# Designing a minibinder for a Fusobacterium flavodoxin-like protein

A binder for this site must cover exposed aromatic and aliphatic side chains while accommodating nearby lysines and polar loops, whose groups are costly to take out of water. The target is a flavodoxin-like domain-containing protein from Fusobacterium, possibly a single domain of it. All structures and binding effects here are computed, and no binder has been made or tested.

Target sequence: MENKVLVVYFTWSGTSKITAEIMKEELNADIFQIETVKKYPDKYIPCVAQAGVEKFKKERPQLKAEIENISDYEKIVLVFPNWWGTLPMSVFSFLEKYDFAGKTILPICMHGGGGLTNTIKDLKKVCPAANILEGTPIKKQDAESEATKEILKKLAEEIK

Starting binder, 75 residues: RAEELLKMLNTLVYLVENDIDDGEFDGFPDEYAADSKFLENLEDYKDFIENVDIDEETREGLKEFLKLYQEEINK

Computed backbone of the complex, before any changes:
Amino acid sequence: MENKVLVVYFTWSGTSKITAEIMKEELNADIFQIETVKKYPDKYIPCVAQAGVEKFKKERPQLKAEIENISDYEKIVLVFPNWWGTLPMSVFSFLEKYDFAGKTILPICMHGGGGLTNTIKDLKKVCPAANILEGTPIKKQDAESEATKEILKKLAEEIK
Amino acid sequence: RAEELLKMLNTLVYLVENDIDDGEFDGFPDEYAADSKFLENLEDYKDFIENVDIDEETREGLKEFLKLYQEEINK
């Protein structure tokens, strides 16, 4: 167990955090939250609108914090919501800041009903030299269900 | 592209018209409801956004998106 696992997540509503904490515990991993300097609106529709503007303009929101030793982690669990059919722009900010070549990335996508859409395709485009595992869609409403916990345990066994 | 922005704008109008505010819309579908108010031109969107009964933060979000659409169709 010389190589550590890092769980990275972005959340607006808290659902990605729930899933990220389960994976952290299953893997005995370190954890990192993607947080933006400029806060997203607390209300749903304004947040949807801001996310849409960010996506169309291909903005890369500034992040509050950095990971100094990303090279210590051979394996990344990436937990994020599906925003406008793709990764939140804040997740692009994180992914573009570091070199993921040769690393394994396990993507877990929280969604309200749309599934993965283009999230995994776009992840592969931004991290073309990483080993991107099959993405797992998790419905936001099911994040705490026993069925979801069993899925997450299986994913943790696969990435170990 | 102006078509993408129009679809996003119509999605935002749908959310407002149906009073959707609880975050179940994480994926932001690429569609708008058939029963939504039909908006045909830029002035219709401007009038809707100015007159709809919503809070100011939501109105500013819609205005920003409309401005983005307006800029795109003028290219």

Initially, the binder's first and third helices cover the target's helical stretch from Tyr44 to Lys57, with the first also reaching Trp84. A binder loop lies near the target's Tyr44, Trp83 and His111. Each design edits the template, meaning the best binder so far.

## 1. Positions 11 and 23

For the binder carrying isoleucine in place of Thr11 and lysine in place of Gly23, predicted association is favored over the starting template. In the first helix, Ile11 keeps threonine's contact with target Trp84 but offers a wholly nonpolar surface. In the loop, Gly23 only grazes the target, whereas Lys23 rests against target Ser13 and makes a backbone hydrogen bond to target Lys140. Binder Phe28 leaves target Val48, which binder Phe25 now contacts. Either edit could supply the gain, and both enter the template.

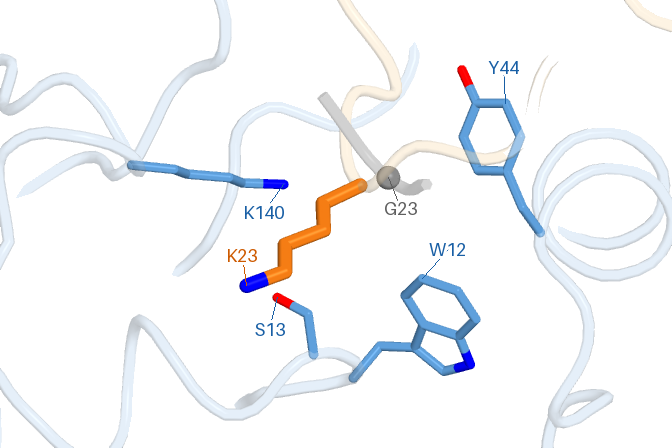
Lysine (orange) in place of Gly23 (gray), with target Trp12, Ser13, Tyr44 and Lys140 in blue. Dashes in these pictures mark polar contacts in a single prediction; the text counts only contacts that most of the models share.

## 2. Position 22

With phenylalanine in place of Asp22, predicted binding deteriorates versus the template. Both loop residues lie against target Tyr44, but the ring comes with the loss of binder Lys23's contacts and of the backbone hydrogen bond from binder Glu24 to Tyr44. Its bulk may disturb the adjoining loop.

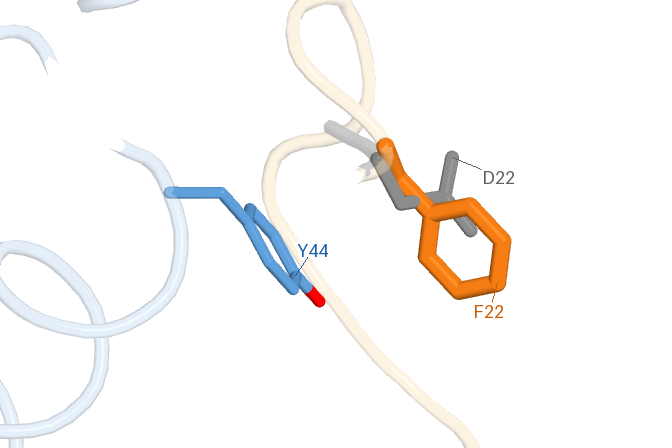
Phenylalanine in place of Asp22, beside target Tyr44.

## 3. Position 25

Given tyrosine in place of Phe25, the design is expected to fall short of the template. Phe25 reaches from the loop into a pocket of target Trp12, Tyr44, Cys47, Val48, Ala51 and Trp83, and its backbone hydrogen-bonds to that of target Trp84. Tyr25 instead lies by target Lys140 and Gln141, and the binder shifts. The largely nonpolar pocket probably has neither room nor a partner for the hydroxyl.

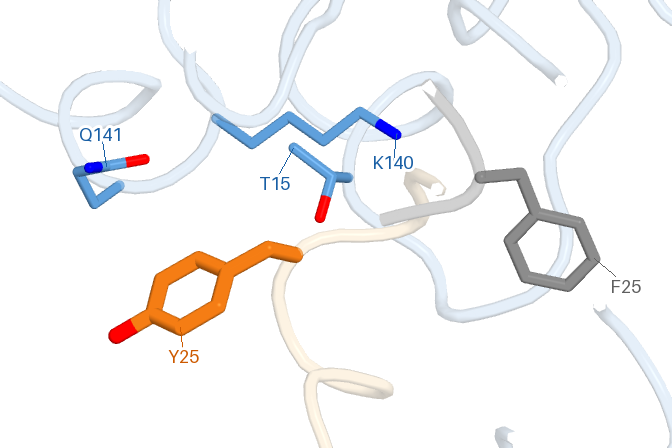
Tyrosine in place of Phe25, with the old binder overlaid on the new pose, near target Thr15, Lys140 and Gln141.

## 4. Positions 5 and 24

Once methionine is in place of Leu5 and arginine in place of Glu24, the binder is predicted to grip far more loosely than the template. Met5 preserves the first helix's contact with target Phe56. Arg24 abandons glutamate's hydrogen bonds to target Tyr44 and Gly112 and moves to target Lys140, while binder Phe25 loses its bond to target Trp84. The loop's charge reversal is the likelier cause, though the edits are not separated.

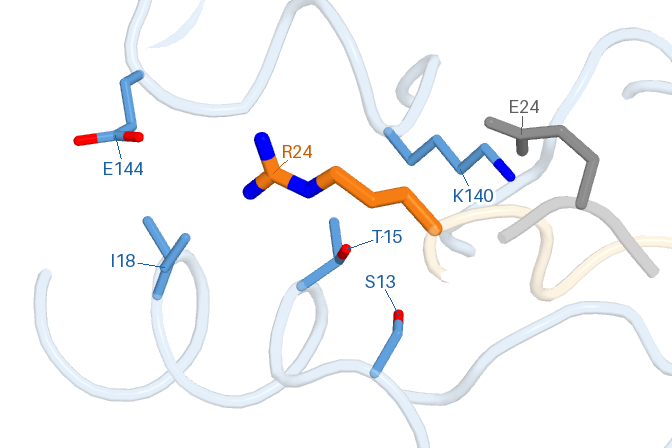
Arginine in place of Glu24, with the old binder overlaid on the new pose, near target Ser13, Thr15, Ile18, Lys140 and Glu144.

## 5. Position 23

For the binder carrying alanine in place of Lys23, computed association is disfavored relative to the template. Alanine loses the contact with target Ser13 and only brushes target Lys140. Binder Phe25 also parts from target Trp12, and binder Phe28 from target Trp84, suggesting that the longer lysine helps seat the whole loop.

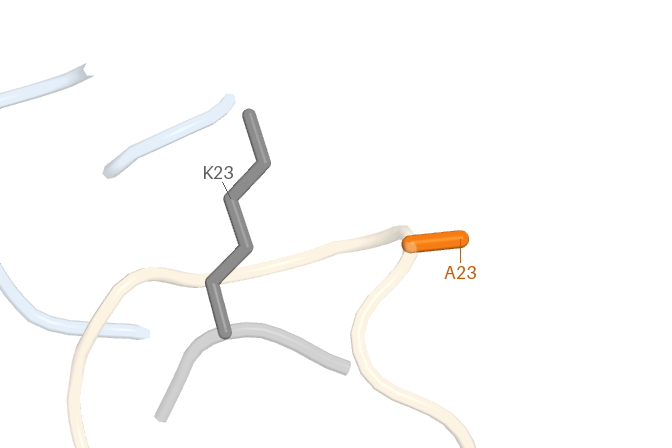
Alanine in place of Lys23, with the old binder overlaid on the new pose and no target residue near enough to draw.

## 6. Positions 11 and 72

With glutamate in place of Ile11 and aspartate in place of Glu72, modelled binding deteriorates sharply versus the template. Glu11 sets a charge against target Trp84, where isoleucine offers hydrocarbon. In the third helix, the shorter Asp72 hardly reaches target Phe56, which Glu72 contacts. The binder shifts and loses loop hydrogen bonds. Either edit could be responsible.

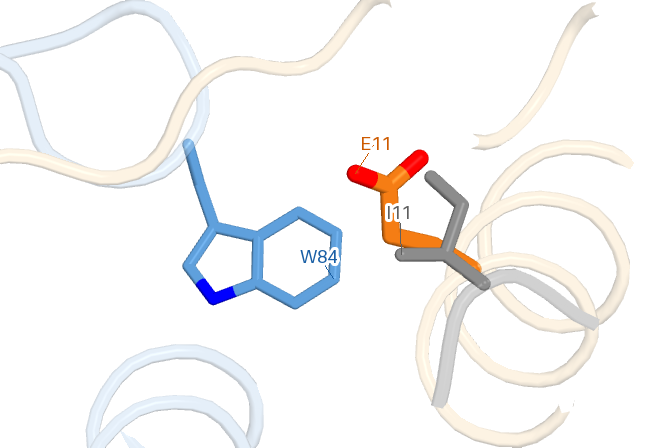
Glutamate in place of Ile11, beside target Trp84.

## 7. Positions 25 and 58

Given leucine in place of both Phe25 and Thr58, the design is expected to fall far short of the template. Leu58, in the third helix, retains threonine's contacts with target Ile45 and Pro46. Leu25 keeps only Tyr44 of the target pocket, and the binder moves. A branched side chain may substitute poorly for the flat ring, although Leu58 could share the cost.

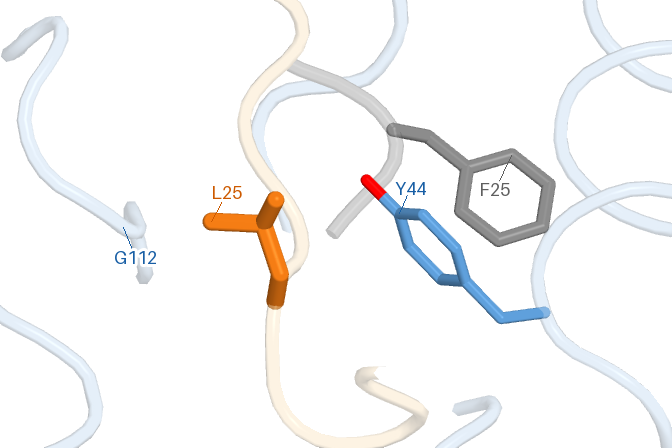
Leucine in place of Phe25, with the old binder overlaid on the new pose, near target Tyr44 and Gly112.

## 8. Positions 24 and 25

Once tyrosine is in place of Glu24 and lysine in place of Phe25, the binder is predicted to hold the target more loosely than the template does. Tyr24 trades target Tyr44 and Gly112 for Ser13. Lys25 leaves the pocket, where a charge would presumably be costly to bury, and forms a backbone hydrogen bond with target Gly112. The binder shifts, and the two effects cannot be separated.

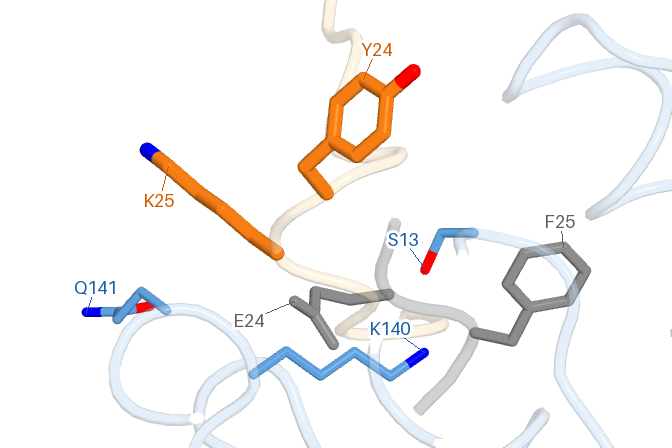
Lysine in place of Phe25 and tyrosine in place of Glu24, with the old binder overlaid on the new pose, near target Ser13, Lys140 and Gln141.

## 9. Position 28

For the binder carrying leucine in place of Phe28, predicted association is disfavored relative to the template. Phe28 rests on target Trp84, whereas Leu28 enters the pocket at target Tyr44, Cys47, Val48 and Trp83 and bonds to the backbone of target Asn82. Binder Lys23 and Glu24 lose backbone hydrogen bonds. Leucine may be competing for the space Phe25 uses, so that its broader contact comes at the loop's expense.

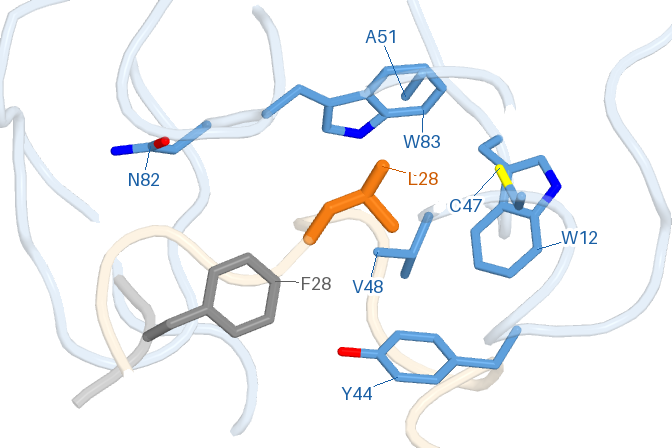
Leucine in place of Phe28, with the old binder overlaid on the new pose, among target Trp12, Tyr44, Cys47, Val48 and Trp83.

## 10. Position 25

With serine in place of Phe25, predicted binding deteriorates versus the template. Serine only skims target His111, Gly112 and Lys140, the binder shifts, and its Glu24 detaches from target Tyr44. A small polar side chain apparently cannot anchor the loop in the pocket.

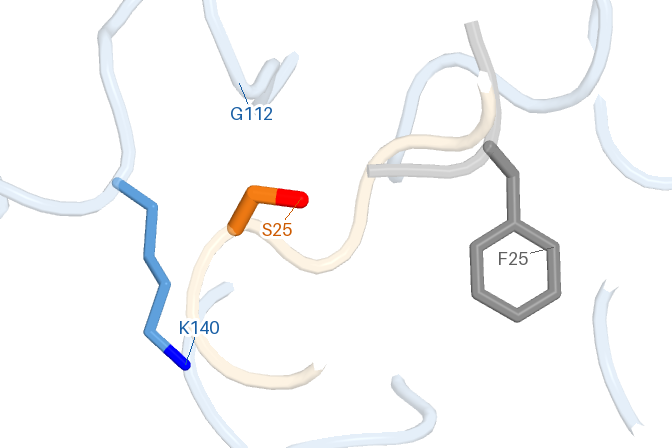
Serine in place of Phe25, with the old binder overlaid on the new pose, near target Gly112 and Lys140.

## 11. Position 61

Given lysine in place of Gly61, the design is expected to surpass the template. Glycine in the third helix scarcely meets target Ala49. Lysine extends along target Pro46 and Gln50 and hydrogen-bonds to the latter. These contacts, perhaps with lysine's greater helix propensity, appear to outweigh the like charge of nearby target Lys38. Lys61 joins Ile11 and Lys23 in the template.

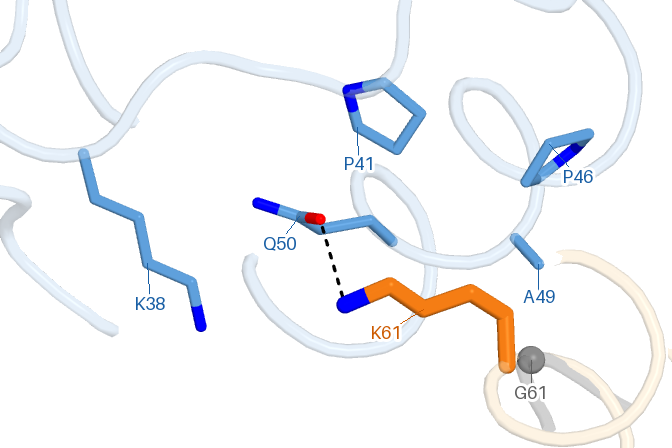
Lysine in place of Gly61, near target Lys38, Pro41, Pro46, Ala49 and Gln50.

## 12. Positions 26 and 39

Once isoleucine is in place of both Asp26 and Leu39, the binder is predicted to grip far more loosely than the template. Loop residue Asp26 lies against target Asn82 and His111 and hydrogen-bonds to the backbone of target Gly112, Gly113 and Gly114. Ile26 touches Gly112, but its side chain cannot make those bonds. Binder position 39, also in a loop, has no persistent target contact either way, which points toward position 26.

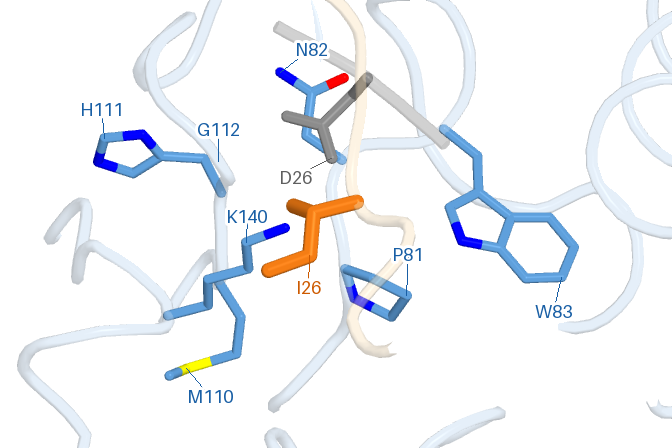
Isoleucine in place of Asp26, with the old binder overlaid on the new pose, near target Asn82, Trp83, His111 and Gly112.

## 13. Positions 22 and 27

For the binder carrying serine in place of both Asp22 and Gly27, computed association is disfavored relative to the template. Ser22 still meets target Tyr44, though binder Ile20 no longer does. Ser27, like glycine, sits at the fringe of the target near Gly114. These small contact changes do not clearly explain the result.

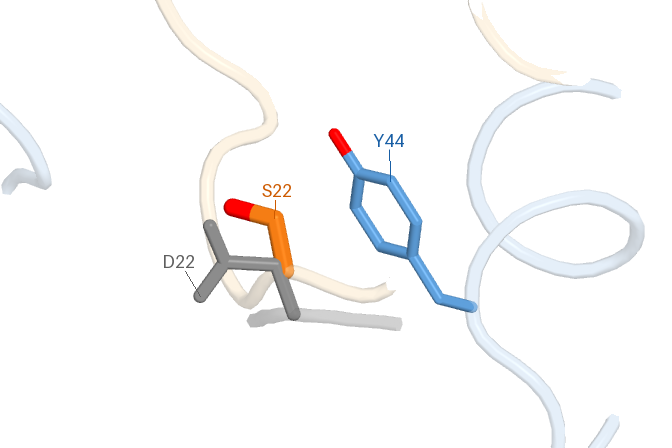
Serine in place of Asp22, beside target Tyr44.

## 14. Position 26

With isoleucine in place of Asp26 as the sole edit, modelled binding deteriorates sharply versus the template. Ile26 leaves the target's glycine loop for Val48 and Trp83, and binder Lys23 and Glu24 lose their backbone hydrogen bonds. This edit thus suffices for a large predicted loss, probably because nonpolar contact cannot replace the aspartate's bonds.

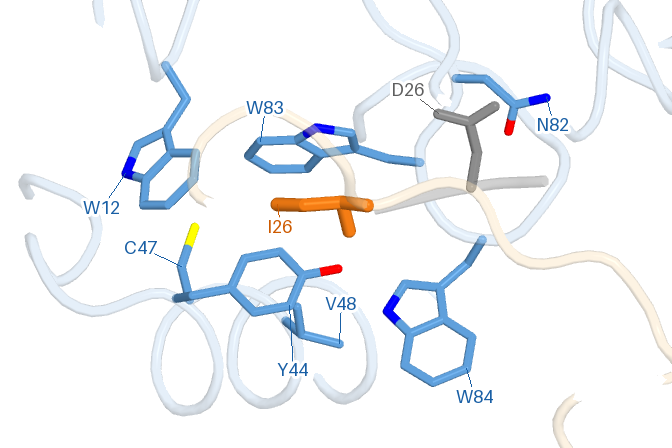
Isoleucine in place of Asp26, with the old binder overlaid on the new pose, among target Trp12, Tyr44, Val48, Trp83 and Trp84.

## 15. Position 26

Given asparagine in place of Asp26, the design is expected to fall short of the template. Despite its similar shape, Asn26 gives up the target's glycine loop and rests on target Lys140. The predicted loss is smaller than with isoleucine. Together these results suggest that the loop's backbone NH groups prefer a charged carboxylate, which accepts hydrogen bonds through both oxygens.

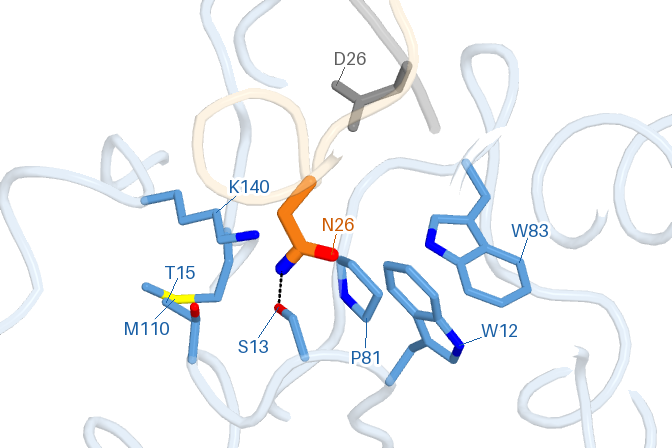
Asparagine in place of Asp26, with the old binder overlaid on the new pose, near target Trp12, Ser13, Thr15 and Lys140.

## 16. Position 15

Once phenylalanine is in place of Leu15, the binder is predicted to hold the target more loosely than the template does. The ring keeps the first helix's contacts with target Tyr44 and Ile45 and adds Val48, but binder Lys23 and Glu24 lose backbone hydrogen bonds. The extra bulk may crowd the binder loop.

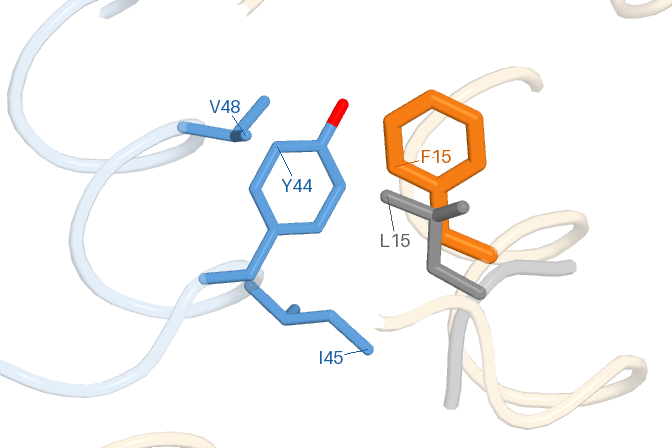
Phenylalanine in place of Leu15, beside target Tyr44, Ile45 and Val48.

## What the predictions favor

Design 11, carrying Ile11, Lys23 and Lys61, is the best overall. Its predicted binding is far better than that of the starting binder, and its interface is modelled with confidence.

Final binder: RAEELLKMLNILVYLVENDIDDKEFDGFPDEYAADSKFLENLEDYKDFIENVDIDEETREKLKEFLKLYQEEINK

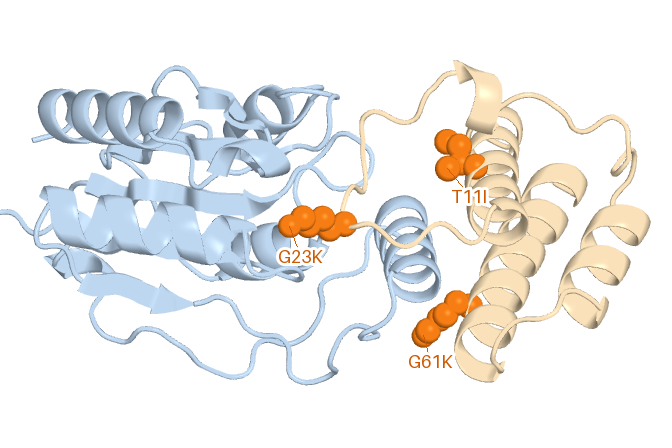
The final complex, with the target pale blue, the binder pale orange and side chains that differ from the start as orange spheres.

In the binder loop, the predictions favor phenylalanine at 25 for the pocket around target Val48 and Trp83, and aspartate at 26 for the backbone of target Gly112 to Gly114. Lys23 and Phe28 appear to support this arrangement. Asp22 and Glu24 are best retained, although Glu24 is edited only alongside other positions.

The binder's helices supply mainly nonpolar cover. Met8 and Ile11 meet target Trp84, Leu12, Leu15 and Val16 cover the target's Tyr44 to Ala49 stretch, and Leu5, Phe65 and Leu68 cover its Gly52 to Phe56 stretch. Lysine at binder position 61 adds packing and a hydrogen bond to target Gln50. Salt bridges from binder Glu4 and Asp55 to target Lys55 and Lys43, respectively, flank the interface but are not probed by any edit.

The predictions disfavor even close substitutes for binder Phe25 and Asp26, aromatic bulk at binder positions 15 and 22, and possibly a charge against target Trp84. Above all, they disfavor edits that gain a local contact while unseating the loop's hydrogen bonds.